# A nanobody against an HNH nuclease domain-containing protein

The starting design is a nanobody that sits across two stretches of an HNH nuclease domain-containing protein, with CDR2 along a helix near the target's C terminus and CDR3 against its N-terminal region. All structures and binding outcomes here come from computation, and none has been measured.

Target sequence: MDAALTRLVWQRAKGCCEYCQTPQAADEIAFQIDHVMARKHGGPTTVDNLCLSCFHCNSSKGSDIATLAPRTRRLVPLFNPRRQEWPRHFRWEGAYQVGRTQIGDATIVLLKINDPFRVDLRETLIEEGVFPPV

Starting nanobody: EVQLLESGGGEVQPGGSLRLSCAASGFTFSSYWMSWYRQAPGKQREWVSVIFRRGSTRYAESVKGRFTISRDNAKNTLYLQMSSLRAEDTAVYYCARKDGIGEFYYITSWGQGTLVTVKP

The predicted pose of the binder on its target:
């Protein structure tokens, strides 16, 4: 992937995971440029299908594009940072990411966004005055 | 100009201890998160530990309970106290300044590294 595309994806994301908003500076593992729709599903390597993701979100998502909503068990798509607005599906309640929609709820559960070690990190970042990102 | 100078590396027996230091200059040391990374021969650079501005610390699982990161803001110095060293801790250790407050673009500044060798 060329250097210009890499810079655009990082700059567009402001160096933060586009699912959980954790800044790269705070994470132990380098963030990855991820296909929103995986190449396995025919997803292109273009600005409209790429996002910046932390290791934990990327690993938990894998090639998935949908999952079961937690309460209804209906199949719903995962949040798509290229087509959907983060605040329509999520909000912060302290260090916890909270869903506003079934898509948001399902994404949080599948990507394990509120695992204790991730919440603990976000609590530290709130104390540091750098989370959530603006 | 940002400068990070690591020292304190050397050879040590398994179970031994070393204290690494990183002398920082060219920036307001107390305003930055500071980290240690390491790179073993033939492997990718990996994160070891971070200390935040207000003193909270985090550690990689492989070093938790054995390593202690600390900072002395008056001396512009970052430390890594390593105990119970094992062969897998053999690596070049790097001091890093983390820019956790960048609005637009994340940047990490690196030292030159100091070699730690744990002999069998």
């Amino acid at each position: 992937m060329d250097a210009a595309l890499t810079r655009l994806v990082w700059q567009r994301a402001k160096g933060c995971c586009e699912y959980c908003q954790t800044p790269q500076a705070a994470d132990e593992i380098a963030f990855q440029i991820d296909h929103v729709m995986a190449r396995k599903h025919g997803g292109p390597t273009t600005v409209d299908n790429l996002c910046l993701s932390c290791f934990h979100c990327n690993s938990s998502k894998g090639s998935d594009i949908a999952t079961l909503a937690p309460r209804t068990r209906r199949l719903v798509p995962l949040f798509n940072p290229r087509r959907q607005e983060w605040p329509r599906h999520f909000r912060w309640e302290g260090a916890y990411q909270v869903g506003r929609t079934q898509i948001g709820d399902a994404t949080i559960v599948l990507l394990k966004i509120n695992d204790p070690f991730r919440v603990d990190l976000r609590e530290t970042l709130i104390e540091e005055g750098v989370f959530p990102p603006v | 100009e940002v400068q990070l100078l690591e020292s304190g590396g050397g050879e040590v027996q398994p179970g031994g201890s070393l204290r690494l230091s990183c002398a920082a200059s060219g920036f307001t040391f107390s305003s930055y998160w500071m980290s240690w990374y390491r790179q073993a021969p033939g492997k990718q650079r990996e994160w070891v530990s971070v200390i935040f501005r207000r003193g909270s610390t985090r550690y990689a699982e492989s070093v938790k309970g054995r390593f202690t990161i600390s900072r002395d803001n008056a001396k512009n110095t970052l430390y890594l106290q390593m105990s119970s060293l094992r062969a897998e801790d053999t690596a070049v250790y790097y001091c890093a300044r983390k820019d956790g407050i960048g609005e637009f673009y994340y940047i990490t500044s690196w030292g030159q590294g100091t070699l730690v060798t744990v002999k069998p």

Numbering runs sequentially along each chain, with no antibody scheme. In CDR2, F52, R53, R54 and R58 line the acidic target helix carrying D120, L121, T124, E127 and E128. W33 of CDR1 spans both stretches, touching target A25, A26, L125, E128 and V130, while framework W47 rests against target E28. In CDR3, F104 meets target Q11, and Y106 lies over target Q24 and A25.

Each variant is made from the best design so far, the parent sequence, and compared with it. Mutations always refer to the binder.

## CDR3 beside target K14 and A25

With G100F+F104G in CDR3, the nanobody is predicted to bind better than the starting design. G100 only grazes target A25, whereas F100 lays a ring against A25 and V130. Position 104 gives up target Q11, and the glycine forms main-chain hydrogen bonds with target K14 and A25. The pose shifts, bringing binder E103 and Y105 against K14, with Y105 also hydrogen bonding to the backbone of target W10. Either mutation could account for the gain, and both enter the parent sequence.

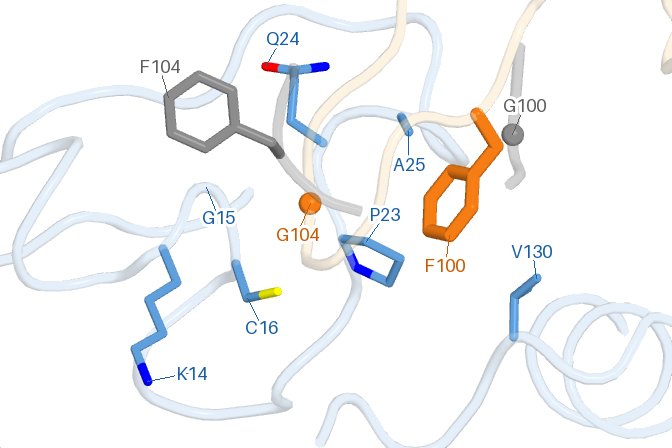
G100F+F104G near target K14, A25 and V130, with the old binder superposed on the new pose, old side chains gray, new ones orange and target residues blue. Each close-up shows one of several predicted models, with close polar atoms joined by dashes; the description keeps to bonds found in a majority of the models.

## CDR2 along the acidic helix

The modelled grip of the F52P+R53T variant is far looser than that of the parent sequence, which stays. In the parent, F52 covers target T124 and E128, and R53 holds E128 through a salt bridge and hydrogen bonds. The variant cannot be placed reliably, so I can only infer that losing the ring and the charge, or constraining the loop with proline, does the damage.

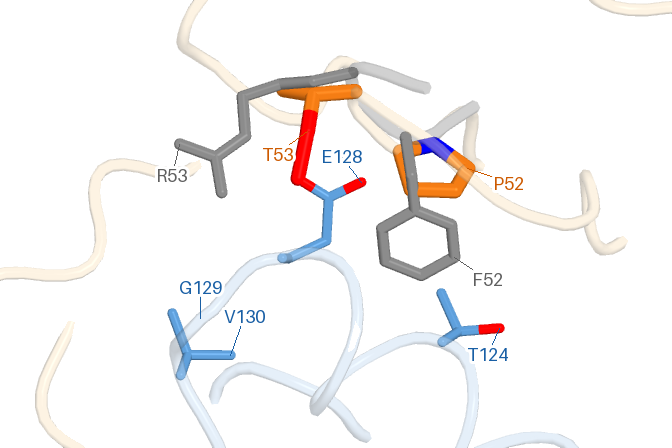
F52P+R53T beside target T124, E128, G129 and V130.

The F52Y+S56K mutant is expected to bind more avidly than the parent sequence. Tyrosine keeps the ring contacts with target T124 and E128. The visible difference is at 56, where serine hardly reaches the helix but lysine lies along target T124 and forms a salt bridge with E127. That charge pairing is a likely explanation, although the mutations are not separated. Both are carried forward.

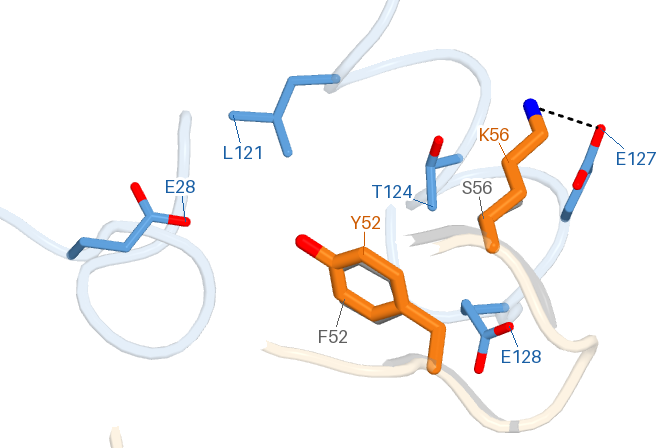
F52Y+S56K with target L121, T124, E127 and E128.

## The CDR3 backbone at position 104

With G104Q in place, predicted binding is worse, and glycine stays. The glutamine finds no lasting contact to replace the main-chain hydrogen bonds with target K14 and A25. Its neighbor Y105 also loses its hold on target W10, K14 and G15.

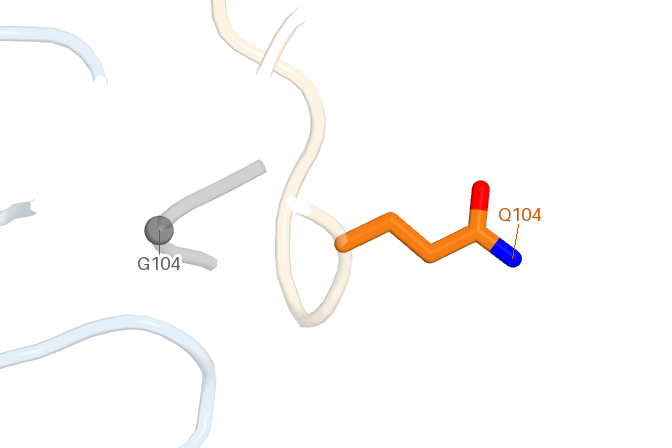
G104Q, with the old binder superposed on the new pose and no target residue near enough to draw.

The G104Y variant's computed grip is looser than the parent's, so it is set aside. The ring does touch target K14, but the main-chain hydrogen bonds and the Y105 contacts disappear again. Since two quite different side chains have this effect, the loop probably needs glycine's small size or backbone freedom to approach so closely.

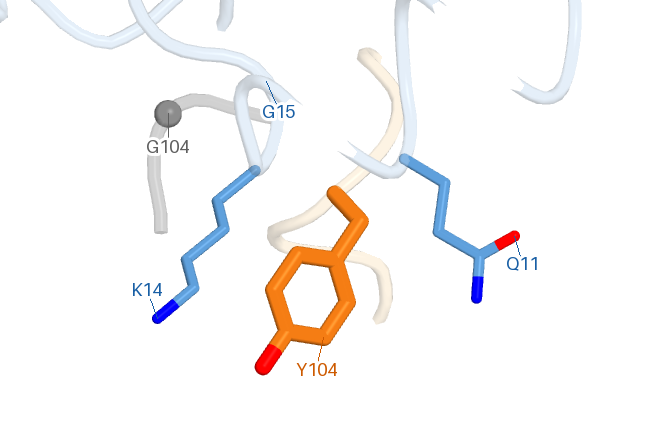
G104Y near target Q11, K14 and G15, with the old binder superposed on the new pose.

## The aromatic residues and their neighbors

The W33F+Y105Q mutant, altered in CDR1 and CDR3, is predicted to bind far less avidly and is dropped. In the parent sequence, W33 nestles among target A26, L125 and V130 and hydrogen bonds to E128. Phenylalanine is smaller and has no side-chain donor, while glutamine removes the ring lying against target K14 and G15. No dependable pose emerges to show which loss matters more.

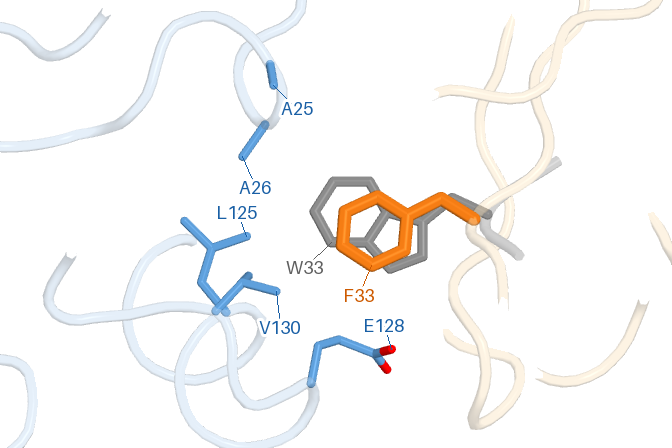
W33F among target A25, A26, L125, E128 and V130.

With Y52R+Y105L, the nanobody is expected to bind far worse, and the parent sequence stands. One tyrosine normally rests on target T124 and E128, the other on the loop at target K14 and G15. Arginine might seem suited to an acidic helix, but neither replacement is aromatic, and leucine cannot supply the hydrogen bond to target W10. This remains chemical reasoning, as the variant's placement is uncertain.

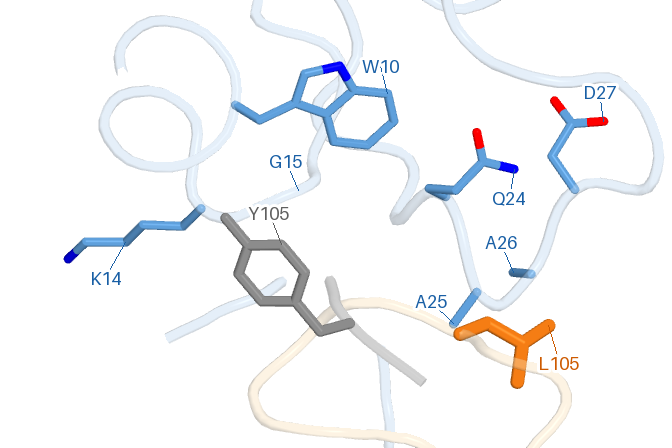
Y105L near target W10, K14 and G15, with the variant superposed on the earlier design's pose.

The modelled grip of W33K+K56Y is far looser, and neither mutation is kept. Lysine at 33 puts a flexible, charged chain where the indole meets the nonpolar target residues A26, L125 and V130. Tyrosine at 56 removes the charge that pairs with target E127. Both could hurt, and there is no trustworthy structure to examine.

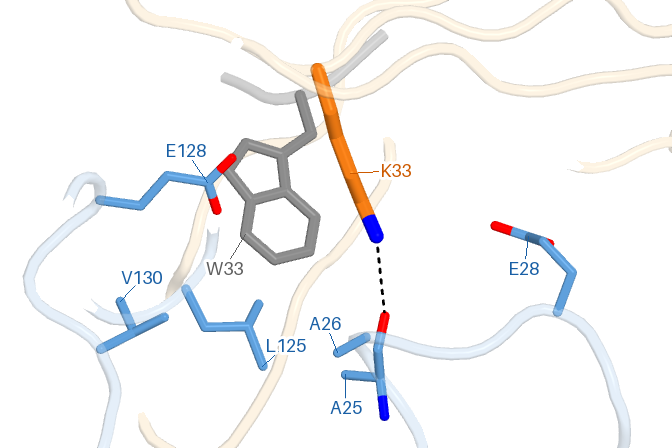
W33K with target A26, E28, L125, E128 and V130.

The single CDR2 mutant Y52L is computed to bind far less avidly than the parent sequence, so tyrosine remains. The variant has no well-defined binding mode. Phenylalanine and tyrosine both lie against target T124 and E128, which suggests that this site needs a flat ring and that hydrophobicity alone is insufficient.

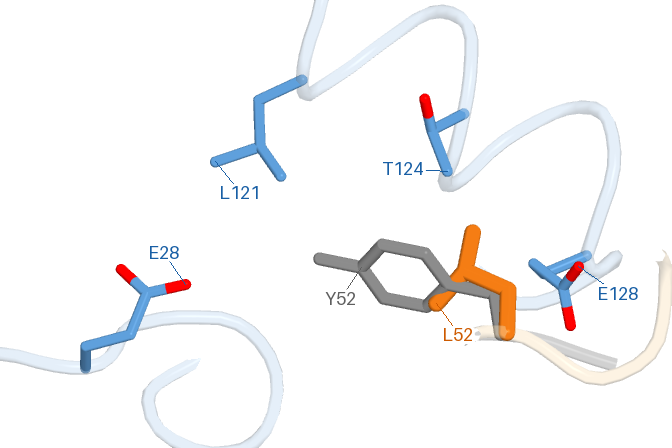
Y52L near target E28, L121, T124 and E128, with the variant superposed on the earlier design's pose.

With V50N+Y105T, in CDR2 and CDR3, predicted binding is far worse, and the pair is discarded. V50 has no consistent target contact, and asparagine adds a hydrogen bond to target E28. Threonine, however, only brushes target A25, leaving the tyrosine's site at W10, K14 and G15, and binder Y106 loses target Q24. The CDR3 losses seem to outweigh the new bond, though N50 may carry its own cost.

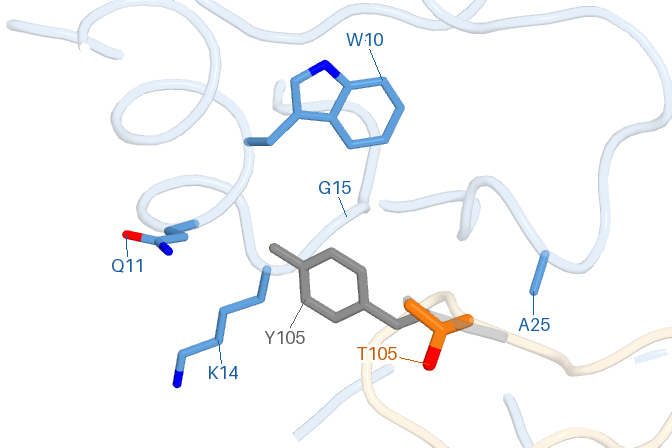
Y105T with target W10, Q11, K14, G15 and A25.

The W33H variant's predicted grip is far looser, and tryptophan stays. Here the CDR1 mutation stands alone, and it is enough to leave the pose unresolved. Histidine could in principle still donate a hydrogen bond to target E128, so I suspect the indole's breadth, reaching across target A26, L125 and V130, is what matters. That also fits the variants carrying phenylalanine or lysine.

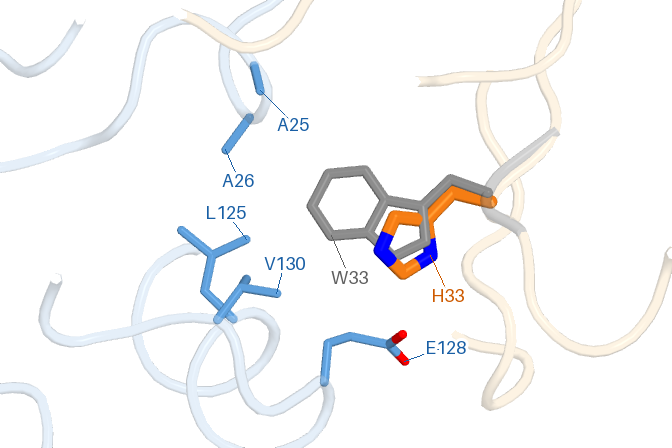
W33H among target A26, L125, E128 and V130, with the variant superposed on the earlier design's pose.

## The basic residues and the flanks of CDR3

The R58K+Y105H mutant is expected to bind less avidly and is not carried forward. In CDR2, lysine keeps arginine's contact with target L121 and adds a salt bridge to D120, while binder K98 gains a hydrogen bond to the backbone of target A25. Histidine still touches target K14 but loses G15 and the bond to W10. Those losses may dominate, and added polar contacts evidently do not guarantee a better prediction.

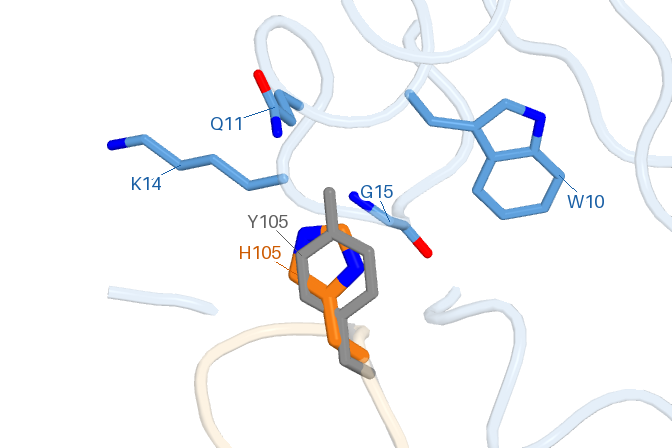
Y105H beside target W10, Q11, K14 and G15.

With R54S+K56S in CDR2, modelled binding is worse, so both basic residues stay. R54 lies against target E127 and hydrogen bonds to its backbone. Serine gives that up, though it keeps the main-chain bond to target E128 and adds one from its hydroxyl. S56 loses the E127 salt bridge and scarcely reaches T124. Short, neutral side chains appear to leave this acidic patch poorly matched.

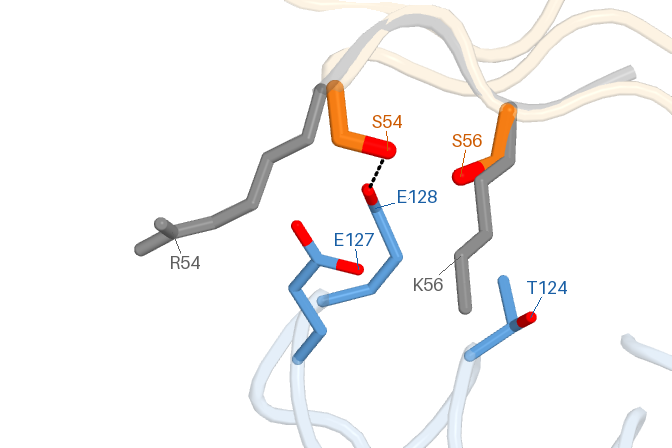
R54S+K56S opposite target T124, E127 and E128.

The Y106A variant's computed grip is tighter than that of the parent sequence. Alanine loses target Q24 and keeps A25, and the gains appear elsewhere in CDR3. K98 now hydrogen bonds to the backbone of target A25, and Y105 to that of target G15. Removing the bulky ring probably lets the loop settle more snugly. Y106A joins the parent sequence.

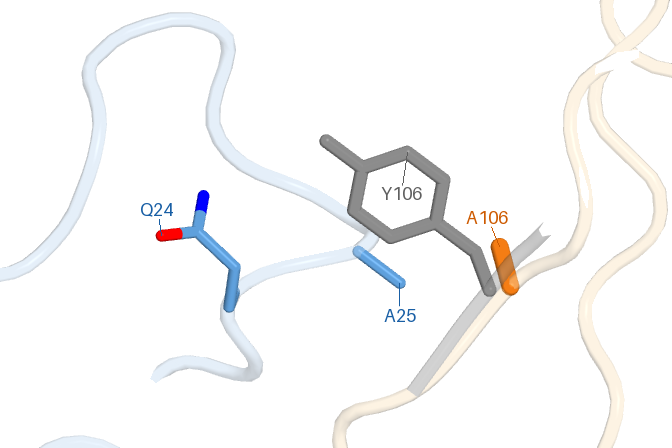
Y106A next to target Q24 and A25.

The R54K+K98F mutant, altered in CDR2 and CDR3, is predicted to bind far less avidly and is dropped. K54 keeps the main-chain bond to target E128 but lets go of E127, and F98 replaces the hydrogen bond to target A25 with a glancing touch. Binder E103 leaves target K14, and G104 loses its main-chain pairing. This disturbance of CDR3 looks costly, despite a new salt bridge from binder K56 to target D120.

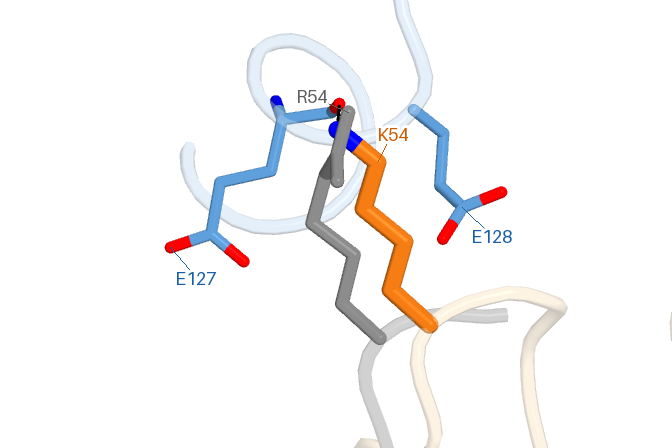
R54K beside target E127 and E128.

With R54K+K56Y, the nanobody is expected to bind worse, leaving the parent sequence unchanged. K54 still touches target E127 and bonds to E128, but lacks arginine's hydrogen bond to the E127 backbone. Y56 rests on target T124 and E127, exchanging the salt bridge for a hydrogen bond. Either mutation could contribute. The smaller penalty here hints that K98F bears much of the previous variant's loss.

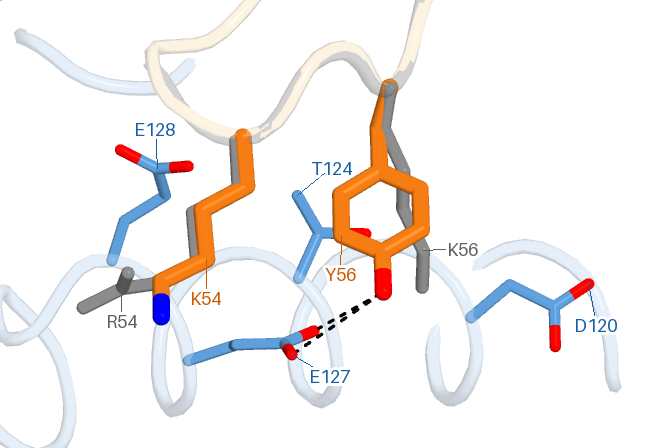
R54K+K56Y along target D120, T124, E127 and E128.

## The interface as a whole

The best design of the series carries F52Y+S56K+G100F+F104G+Y106A. It is predicted to bind far better than the starting design, and its interface is modelled with confidence.

Final nanobody: EVQLLESGGGEVQPGGSLRLSCAASGFTFSSYWMSWYRQAPGKQREWVSVIYRRGKTRYAESVKGRFTISRDNAKNTLYLQMSSLRAEDTAVYYCARKDFIGEGYAITSWGQGTLVTVKP

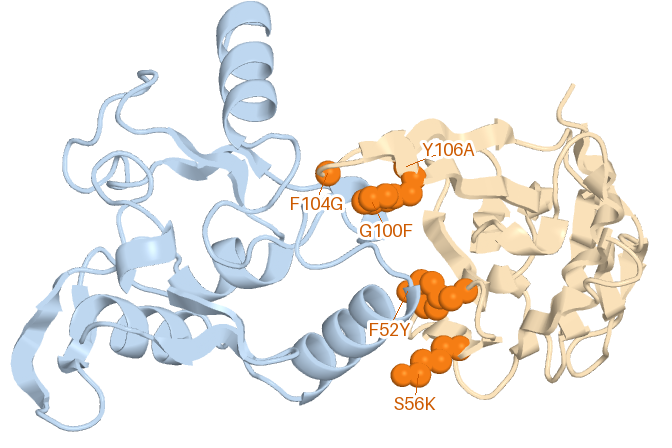
The whole final complex, with the target pale blue, the binder pale orange and side chains that differ from the start as orange spheres.

The predictions favor an aromatic center, with binder W33 spanning target A26, L125, E128 and V130, and tyrosine or phenylalanine at 52 against target T124 and E128. Single mutations support the importance of both positions. Along the acidic helix, they favor long basic side chains, with binder R53 at target E128, R54 and K56 at E127, and R58 at D120. That evidence comes entirely from paired mutations, so the individual contributions are uncertain.

At the target's N-terminal region, the predictions favor a CDR3 that can reach the backbone. Glycine at 104 and alanine at 106 each outperform the larger residues tried. Around them, the preferred loop has F100 against target A25 and V130, K98 bonding to A25, and Y105 bonding to target W10 and G15, although none of these binder positions is varied alone.

The changes to avoid, on these predictions, are shrinking W33, removing the ring at 52, adding bulk at 104 or 106, and probably replacing Y105 or K98 or stripping positive charge from CDR2. A new side-chain contact is worth judging by what happens to its neighbors, especially their hydrogen bonds to the target's backbone.